# A nanobody against an acidic face of a Paracoccaceae protein

Carboxylates are comfortable in water, and a binder that covers them must make up for the hydration they lose. That is the problem posed by this Regulator of ribonuclease activity B domain-containing protein from Paracoccaceae, where glutamates and aspartates lie among hydrophobic side chains on a sheet and its flanking helices and loops. Nothing here has been measured: structures and binding effects alike are computational predictions.

Target sequence: MAHDFEAQRRETFDSFDEMKKAGATLPQTSVVEFYLLAESEEANWKACEKALHAKGYATERDAEEDTLIVTTKTALRISPEVLWEEERKVSEIGVAYDFLPDGWEFGFD

Starting nanobody: EVQLVESGGGVVQPGGSLRLSCAASGFTKSSAPMYWYRQAAGIERELIATINRRGGSVYVDSVKGRFTISRDNSENTMYLQMNSLRAEDTGLYYCARKDKGISPELYWGQGTLVTVSS

The two are predicted to dock like this:
Amino acid sequence: MAHDFEAQRRETFDSFDEMKKAGATLPQTSVVEFYLLAESEEANWKACEKALHAKGYATERDAEEDTLIVTTKTALRISPEVLWEEERKVSEIGVAYDFLPDGWEFGFD
Amino acid sequence: EVQLVESGGGVVQPGGSLRLSCAASGFTKSSAPMYWYRQAAGIERELIATINRRGGSVYVDSVKGRFTISRDNSENTMYLQMNSLRAEDTGLYYCARKDKGISPELYWGQGTLVTVSS
């Protein structure tokens, strides 16, 4: 299954553009959560978690949603460029273990 | 089949309050980011508030401090508490969410009408 990273990047940049056009005030920094869906039984949860932990991310399983939640351990500067770089890293790992990237969230104050 | 159903709209005097609900069903995930938009006559639909999977929220400046978005993931429902309503808040209010993957498309409800008039 080929993942379209260019489409994913466009979605991230477009999301920031929409919030900016709407006049939303974004935090300067935040911990970010990234979501990886277990699309099928092929998803290898333990191997994916191990790879993510080795890169410094924390993980949490949401078994009811078949979702691996990937959290930055430190706050990131909130910008489309910074967020995309981290999203790409997490997504490359997720795809390698048969997870489907499903976006991100921040603003957990 | 996916479905979003808004309710709670109505007619209210300036300064009044309304609480909108958005019930979601048929999505492959019970928790996902959700959004409230509004559309006044002659204007494009505009984002007014977002809520993430864990309840964190972002508001546009025009509603900040007056509106509160919240969610109940066990009921797959999102709410918008609207206080201190003004005439300019009049419009059709829509909830929206994505399902899964990298698709840019939002799924939309049919909207619920809010009219603020004296």

Numbering is sequential along each chain, with no antibody scheme. Initially, CDR1 lies by target L37, E65 and D102, CDR2 covers target E33, Y35, E105 and F108, and CDR3 reaches toward target E11. Each trial is compared with the template, the best design up to that point.

## CDR2 and its neighbours on the sheet

In trial 1, R54L severely compromises predicted affinity. Binder R54 in CDR2 forms salt bridges with target E33 and E60 and rests against F108, whereas the variant cannot be placed reliably. Leucine presumably offers the aromatic ring a surface but leaves the acids without a partner.

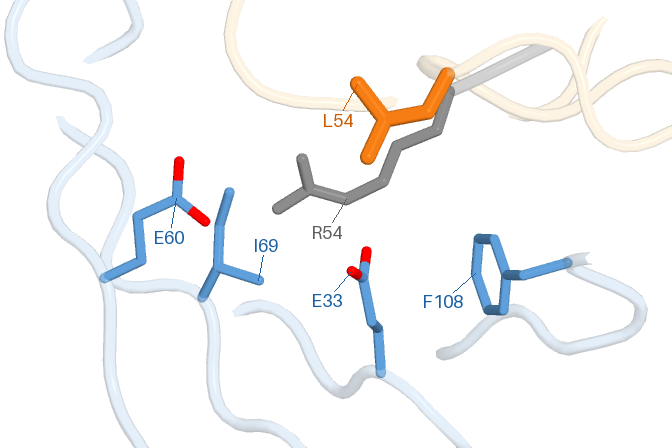
R54L laid onto the earlier pose, with the old side chain gray, the new one orange, and target E33, E60, I69 and F108 blue. Dashes in these pictures mark polar contacts in a single prediction; only those that persist from model to model count as bonds in the text.

For R53N, trial 2, the prediction is a large decrease in binding. Binder R53 lies against target Y35 and E105, with its backbone hydrogen-bonded to E105. The asparagine variant has no convincing placement, probably for want of arginine's reach and charge.

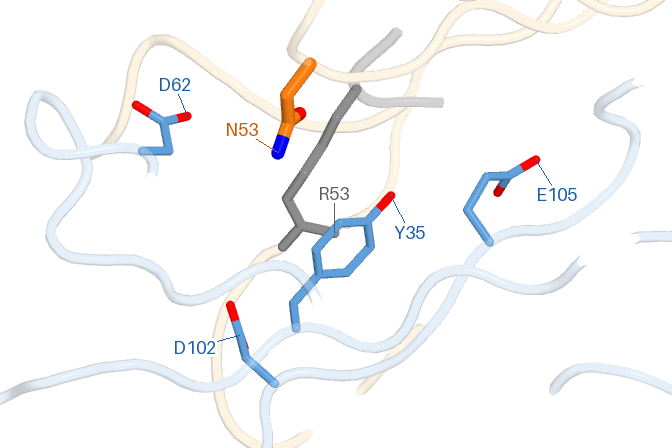
R53N with target Y35, D62, D102 and E105.

Modelling suggests that P33E, trial 3, loosens binding. This CDR1 proline sits against target E105, so a glutamate would plausibly be repelled, although the variant's position is too uncertain to show it.

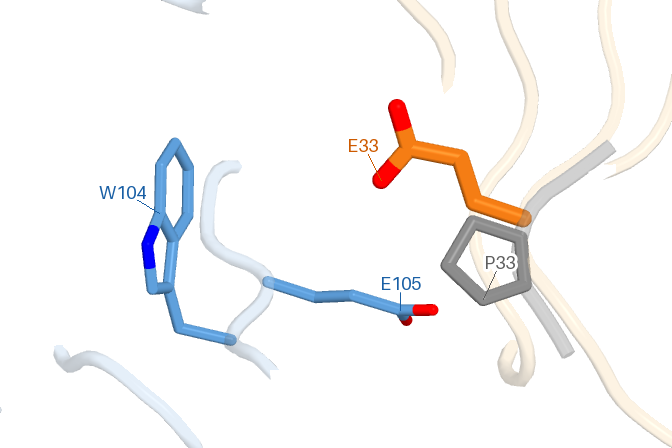
P33E with target W104 and E105.

In trial 4, R54H compromises predicted affinity, and again no dependable pose emerges. Histidine is short and mostly neutral, likely a poor substitute for an arginine spanning target E33 and E60. The starting design remains the template.

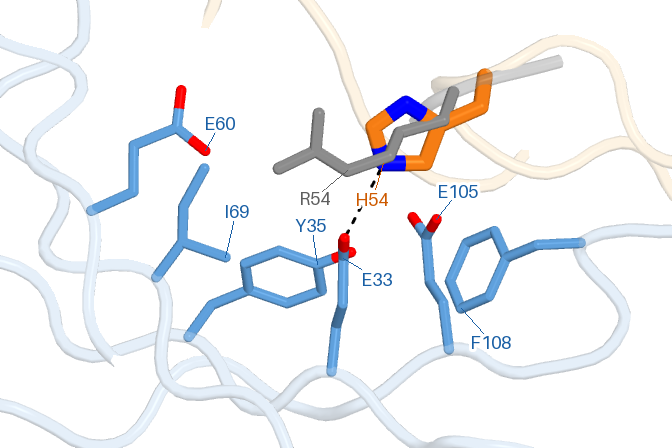
R54H with target E33, Y35, E60, I69, E105 and F108.

## Across the binding loops

Trial 5 combines S30R+S31K+I102N, and computed binding stays about level. In CDR1, R30 keeps the backbone hydrogen bond to target E65 but loses serine's side-chain bond, while K31 pairs with target D62. In CDR3, residue 102 leaves target H3 and Q8 to hydrogen-bond with S15 and W104. The nanobody shifts, giving up contacts that include its K98 salt bridge to target E11. Gains and losses may cancel, and the combination is not kept.

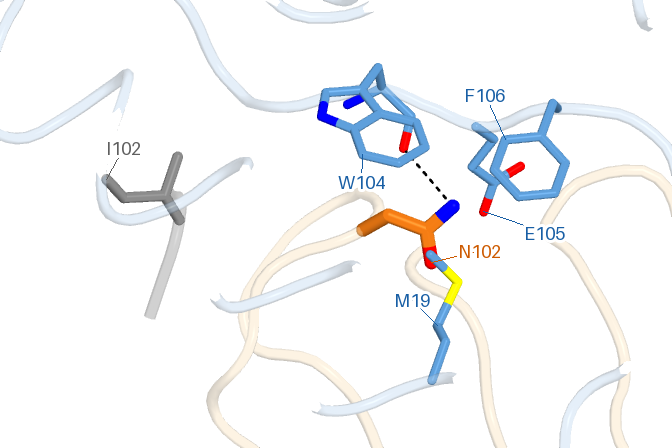
I102N with target M19, W104, E105 and F106, the old binder laid onto the new pose.

The modelled complex suggests that R54K+Y59A, trial 6, tightens binding. Binder K54 keeps the salt bridge to target E33 but not E60. Farther along CDR2, Y59 only grazes target A24 and T25, and alanine makes no lasting contact. Meanwhile, binder K29 gains a hydrogen bond to the backbone of target E65. These contacts do not readily explain the gain, and neither change can be credited alone. Both enter the template.

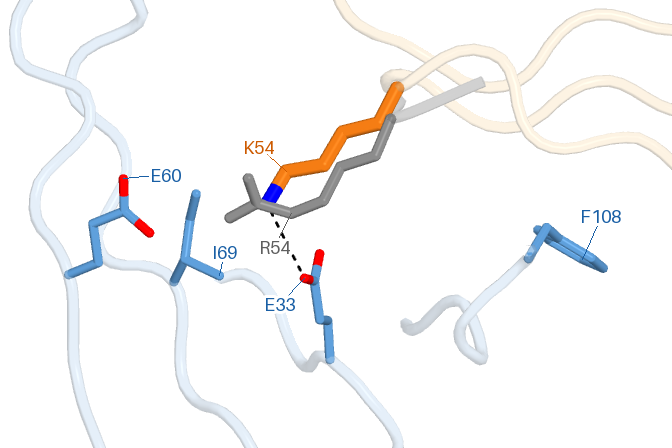
R54K with target E33, E60, I69 and F108.

In trial 7, K54H+G56L sharply reduces predicted affinity. Binder H54 offers target E33 a hydrogen bond in place of a salt bridge, while L56 adds packing against target G107. Lost charge would fit the earlier histidine result, but replacing a flexible glycine may also strain CDR2.

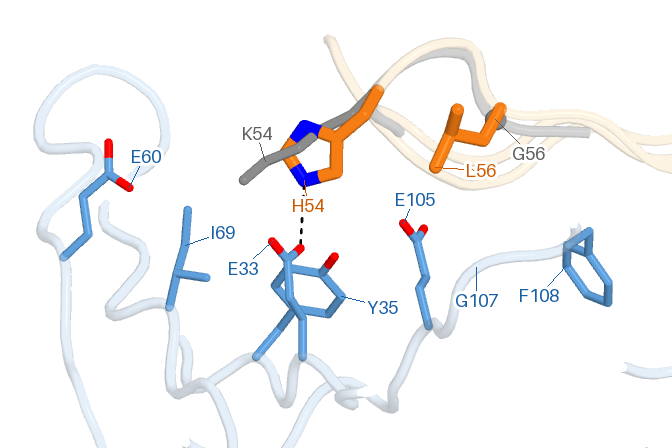
K54H+G56L with target E33, E60, G107 and F108 among the residues shown.

For S31T+R53E+K98R, trial 8, the computed result is a steep fall in binding, with no trustworthy pose. In the template, S31 hardly meets target E65, K98 pairs with target E11, and R53 now forms salt bridges with target D102 and E105. Charge reversal at 53 is the likeliest culprit, though the other changes may contribute.

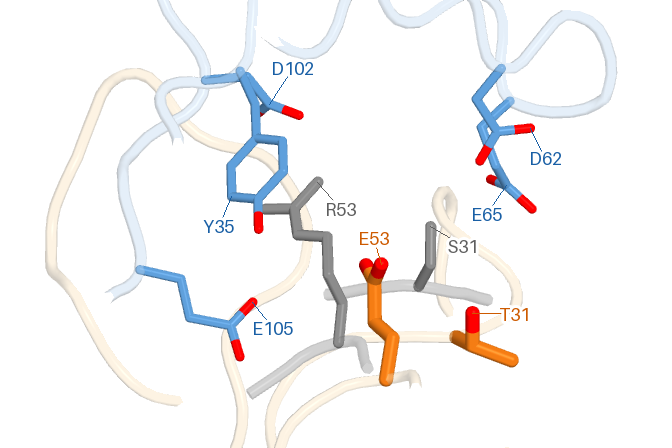
R53E and S31T with target Y35, D62, E65, D102 and E105.

The model indicates that S31K alone, trial 9, strengthens binding. Where serine merely brushes target E65, lysine packs against it, makes a backbone hydrogen bond to it and reaches target D62 for a salt bridge. A long cation seems well suited to these neighbouring acids, and its companions in trial 5 may have masked the benefit. K31 joins the template.

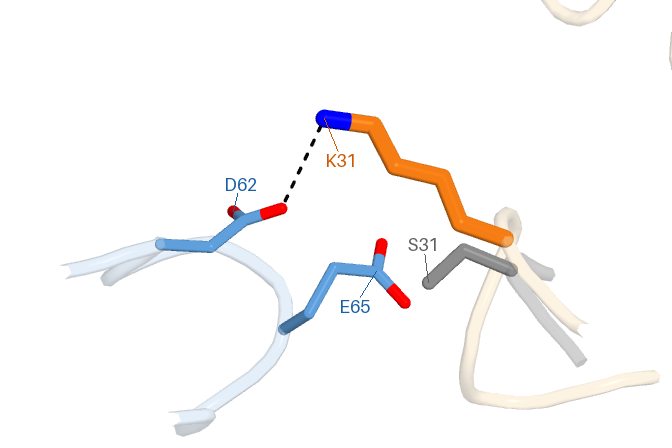
S31K with target D62 and E65.

## CDR3 and CDR2

In trial 10, P104G greatly weakens predicted affinity. This CDR3 proline scarcely contacts target E11, and glycine actually adds a backbone hydrogen bond there. Elsewhere, however, binder R53 loses its salt bridges to target D102 and E105, and binder K54 leaves target F108. Proline may matter by holding the loop in shape.

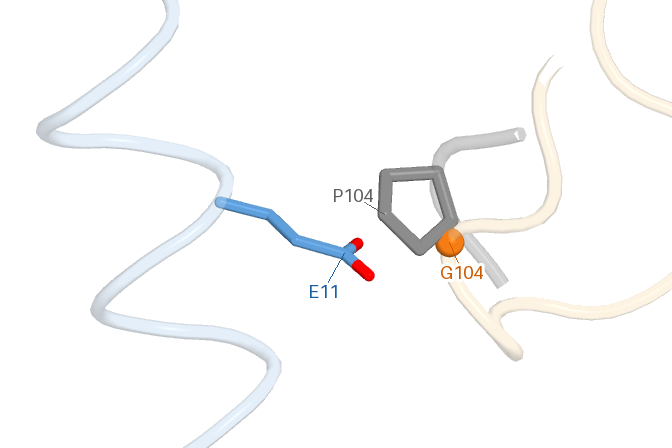
P104G with target E11.

For P33Q+K54L+G56F, trial 11, binding is predicted to drop heavily. In the template, P33 rests on target E105, K54 engages target E33 and F108, and G56 skims target G107. The variant cannot be positioned with confidence. Leucine at 54 echoes trial 1, but added bulk at 33 and 56 could share the blame.

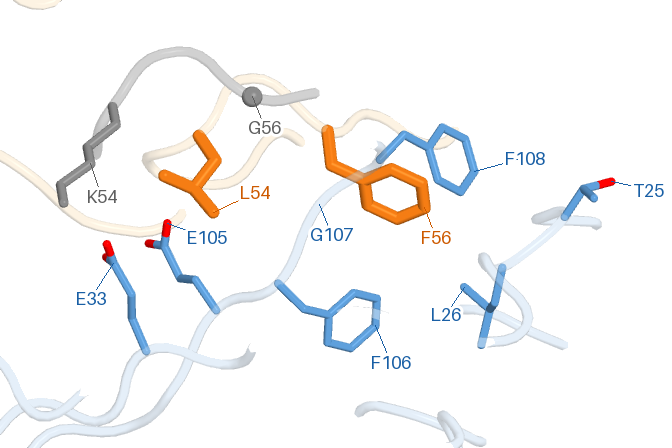
K54L and G56F with target residues including L26, E33, G107 and F108.

Modelling suggests that K100R+S103R, trial 12, leaves binding essentially unchanged. Binder residue 100 trades target L37 and E39 for salt bridges with E65 and D102 and a hydrogen bond to T67. Binder R103 finds no stable partner, where serine just reaches target E11. Extra positive charge apparently does not suffice in itself, and the template stands.

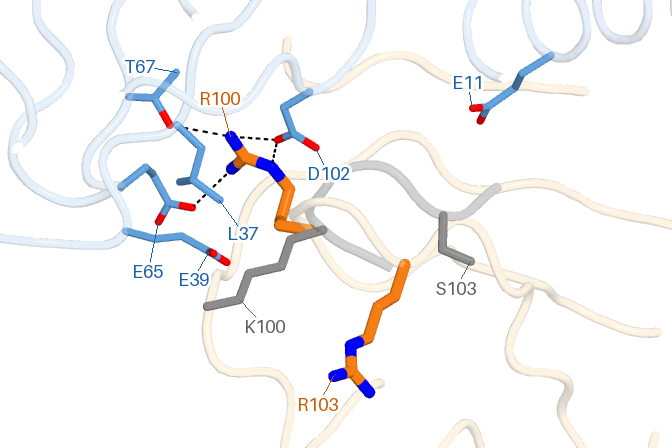
K100R+S103R with target E11, L37, E39, E65, T67 and D102.

In trial 13, I102R has little effect on predicted affinity. The CDR3 isoleucine leans on target H3, whereas arginine only skirts target L100 and D102, and binder R53 loses its bridge to that aspartate. The position looks tolerant, but the change is not carried forward.

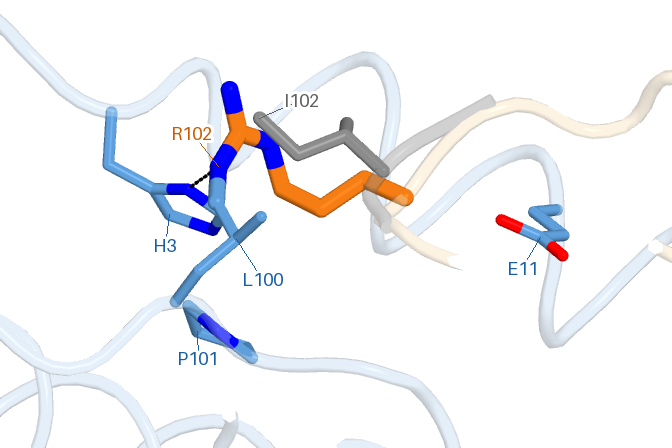
I102R with target H3, E11, L100 and P101.

## CDR1 and CDR2 along the acidic surface

For K29R, trial 14, the prediction is an increase in binding. The CDR1 arginine retains lysine's packing on target E65 and its bond to that residue's backbone. It also lies against target L37, hydrogen-bonds to the A38 backbone and forms a salt bridge with E39. The broad guanidinium group probably links acceptors that lysine cannot engage together. R29 enters the template.

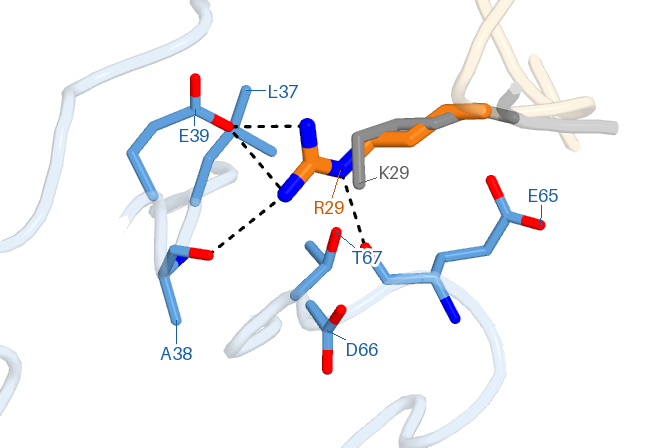
K29R with target L37, A38, E39, E65, D66 and T67.

The modelled complex suggests that R53G+S103T, trial 15, loosens binding greatly. Glycine preserves the backbone hydrogen bond to target E105 but forfeits packing on Y35 and E105 and the salt bridges to D102 and E105. CDR1 contacts also rearrange. Since binder residue 103 stays at the margin of target E11, the missing arginine side chain is the more probable cause.

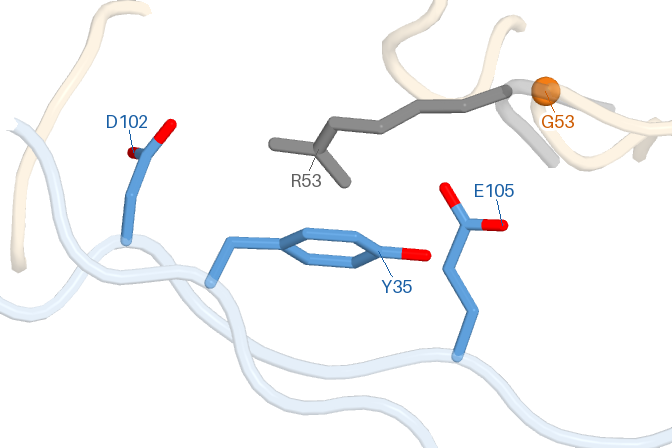
R53G with target Y35, D102 and E105.

In trial 16, T28R+K54R+V58L boosts predicted affinity. In CDR1, R28 pairs with target D66, where threonine has no regular partner. In CDR2, R54 recovers the bridge to target E60 while holding E33 and F108, and L58 settles against target A24, which valine hardly reaches. Binder R53 also exchanges target D102 for D62, and binder K100 takes up D102. Any of the changes could contribute, and all pass into the template.

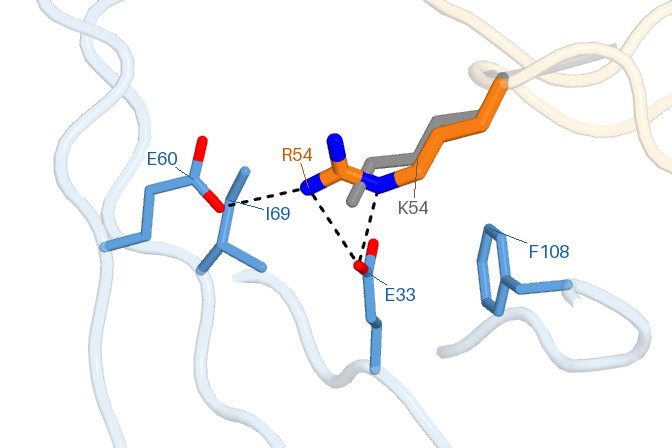
K54R with target E33, E60, I69 and F108.

For R29N, trial 17, computed binding decreases sharply. Binder R29 touches target L37 and E65, pairs with E39 and bonds to the backbone of E65 and D66, while asparagine makes only glancing contact with target E65 and D102. Binder K100 also loses its hold on D102. A short, neutral amide seems unable to sustain this network.

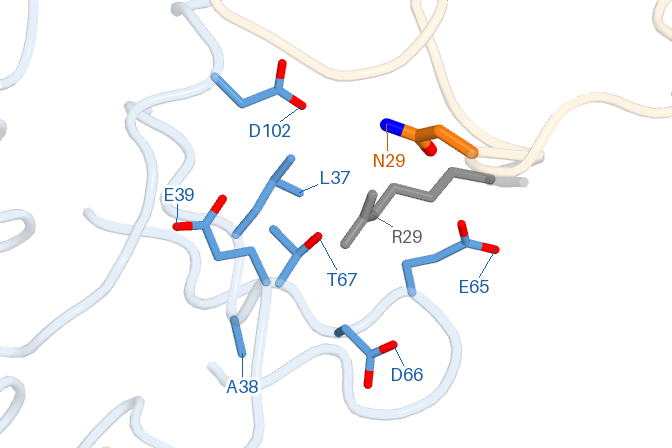
R29N with target L37, A38, E39, E65, D66, T67 and D102.

## The whole interface

The best design of the series is that of trial 16, with a confidently modelled interface and far better predicted binding than the start. It carries T28R+K29R+S31K+V58L+Y59A, with position 54 back at arginine.

Final nanobody: EVQLVESGGGVVQPGGSLRLSCAASGFRRSKAPMYWYRQAAGIERELIATINRRGGSLAVDSVKGRFTISRDNSENTMYLQMNSLRAEDTGLYYCARKDKGISPELYWGQGTLVTVSS

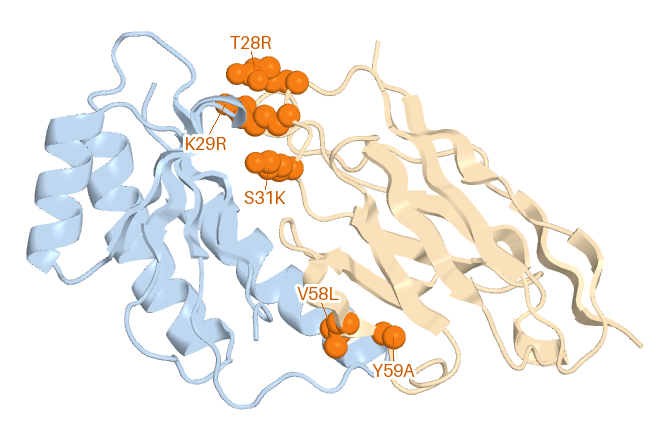
The final complex, with the target pale blue, the binder pale orange and side chains that differ from the start as orange spheres.

The predictions favour long, positively charged side chains that reach particular carboxylates while lying against the neighbouring surface. In CDR2, that means arginine at 53, over target Y35 and E105, and arginine or lysine at 54, facing target E33; no trial isolates the choice between those two. In CDR1, it means arginine at 29, by target L37 and E39, and lysine at 31, by target D62 and E65. Binder R28, L58 and A59 are supported only as parts of combinations.

The predictions also favour keeping the binder's prolines at 33 and 104. They argue against short or uncharged residues at 29, 53 and 54, against acids facing target E105 and, less certainly, against bulk at binder position 56. The arginines tried at CDR3 positions 100, 102 and 103 bring no predicted gain, so positive charge appears useful mainly where it adds a well-placed pairing without costing another.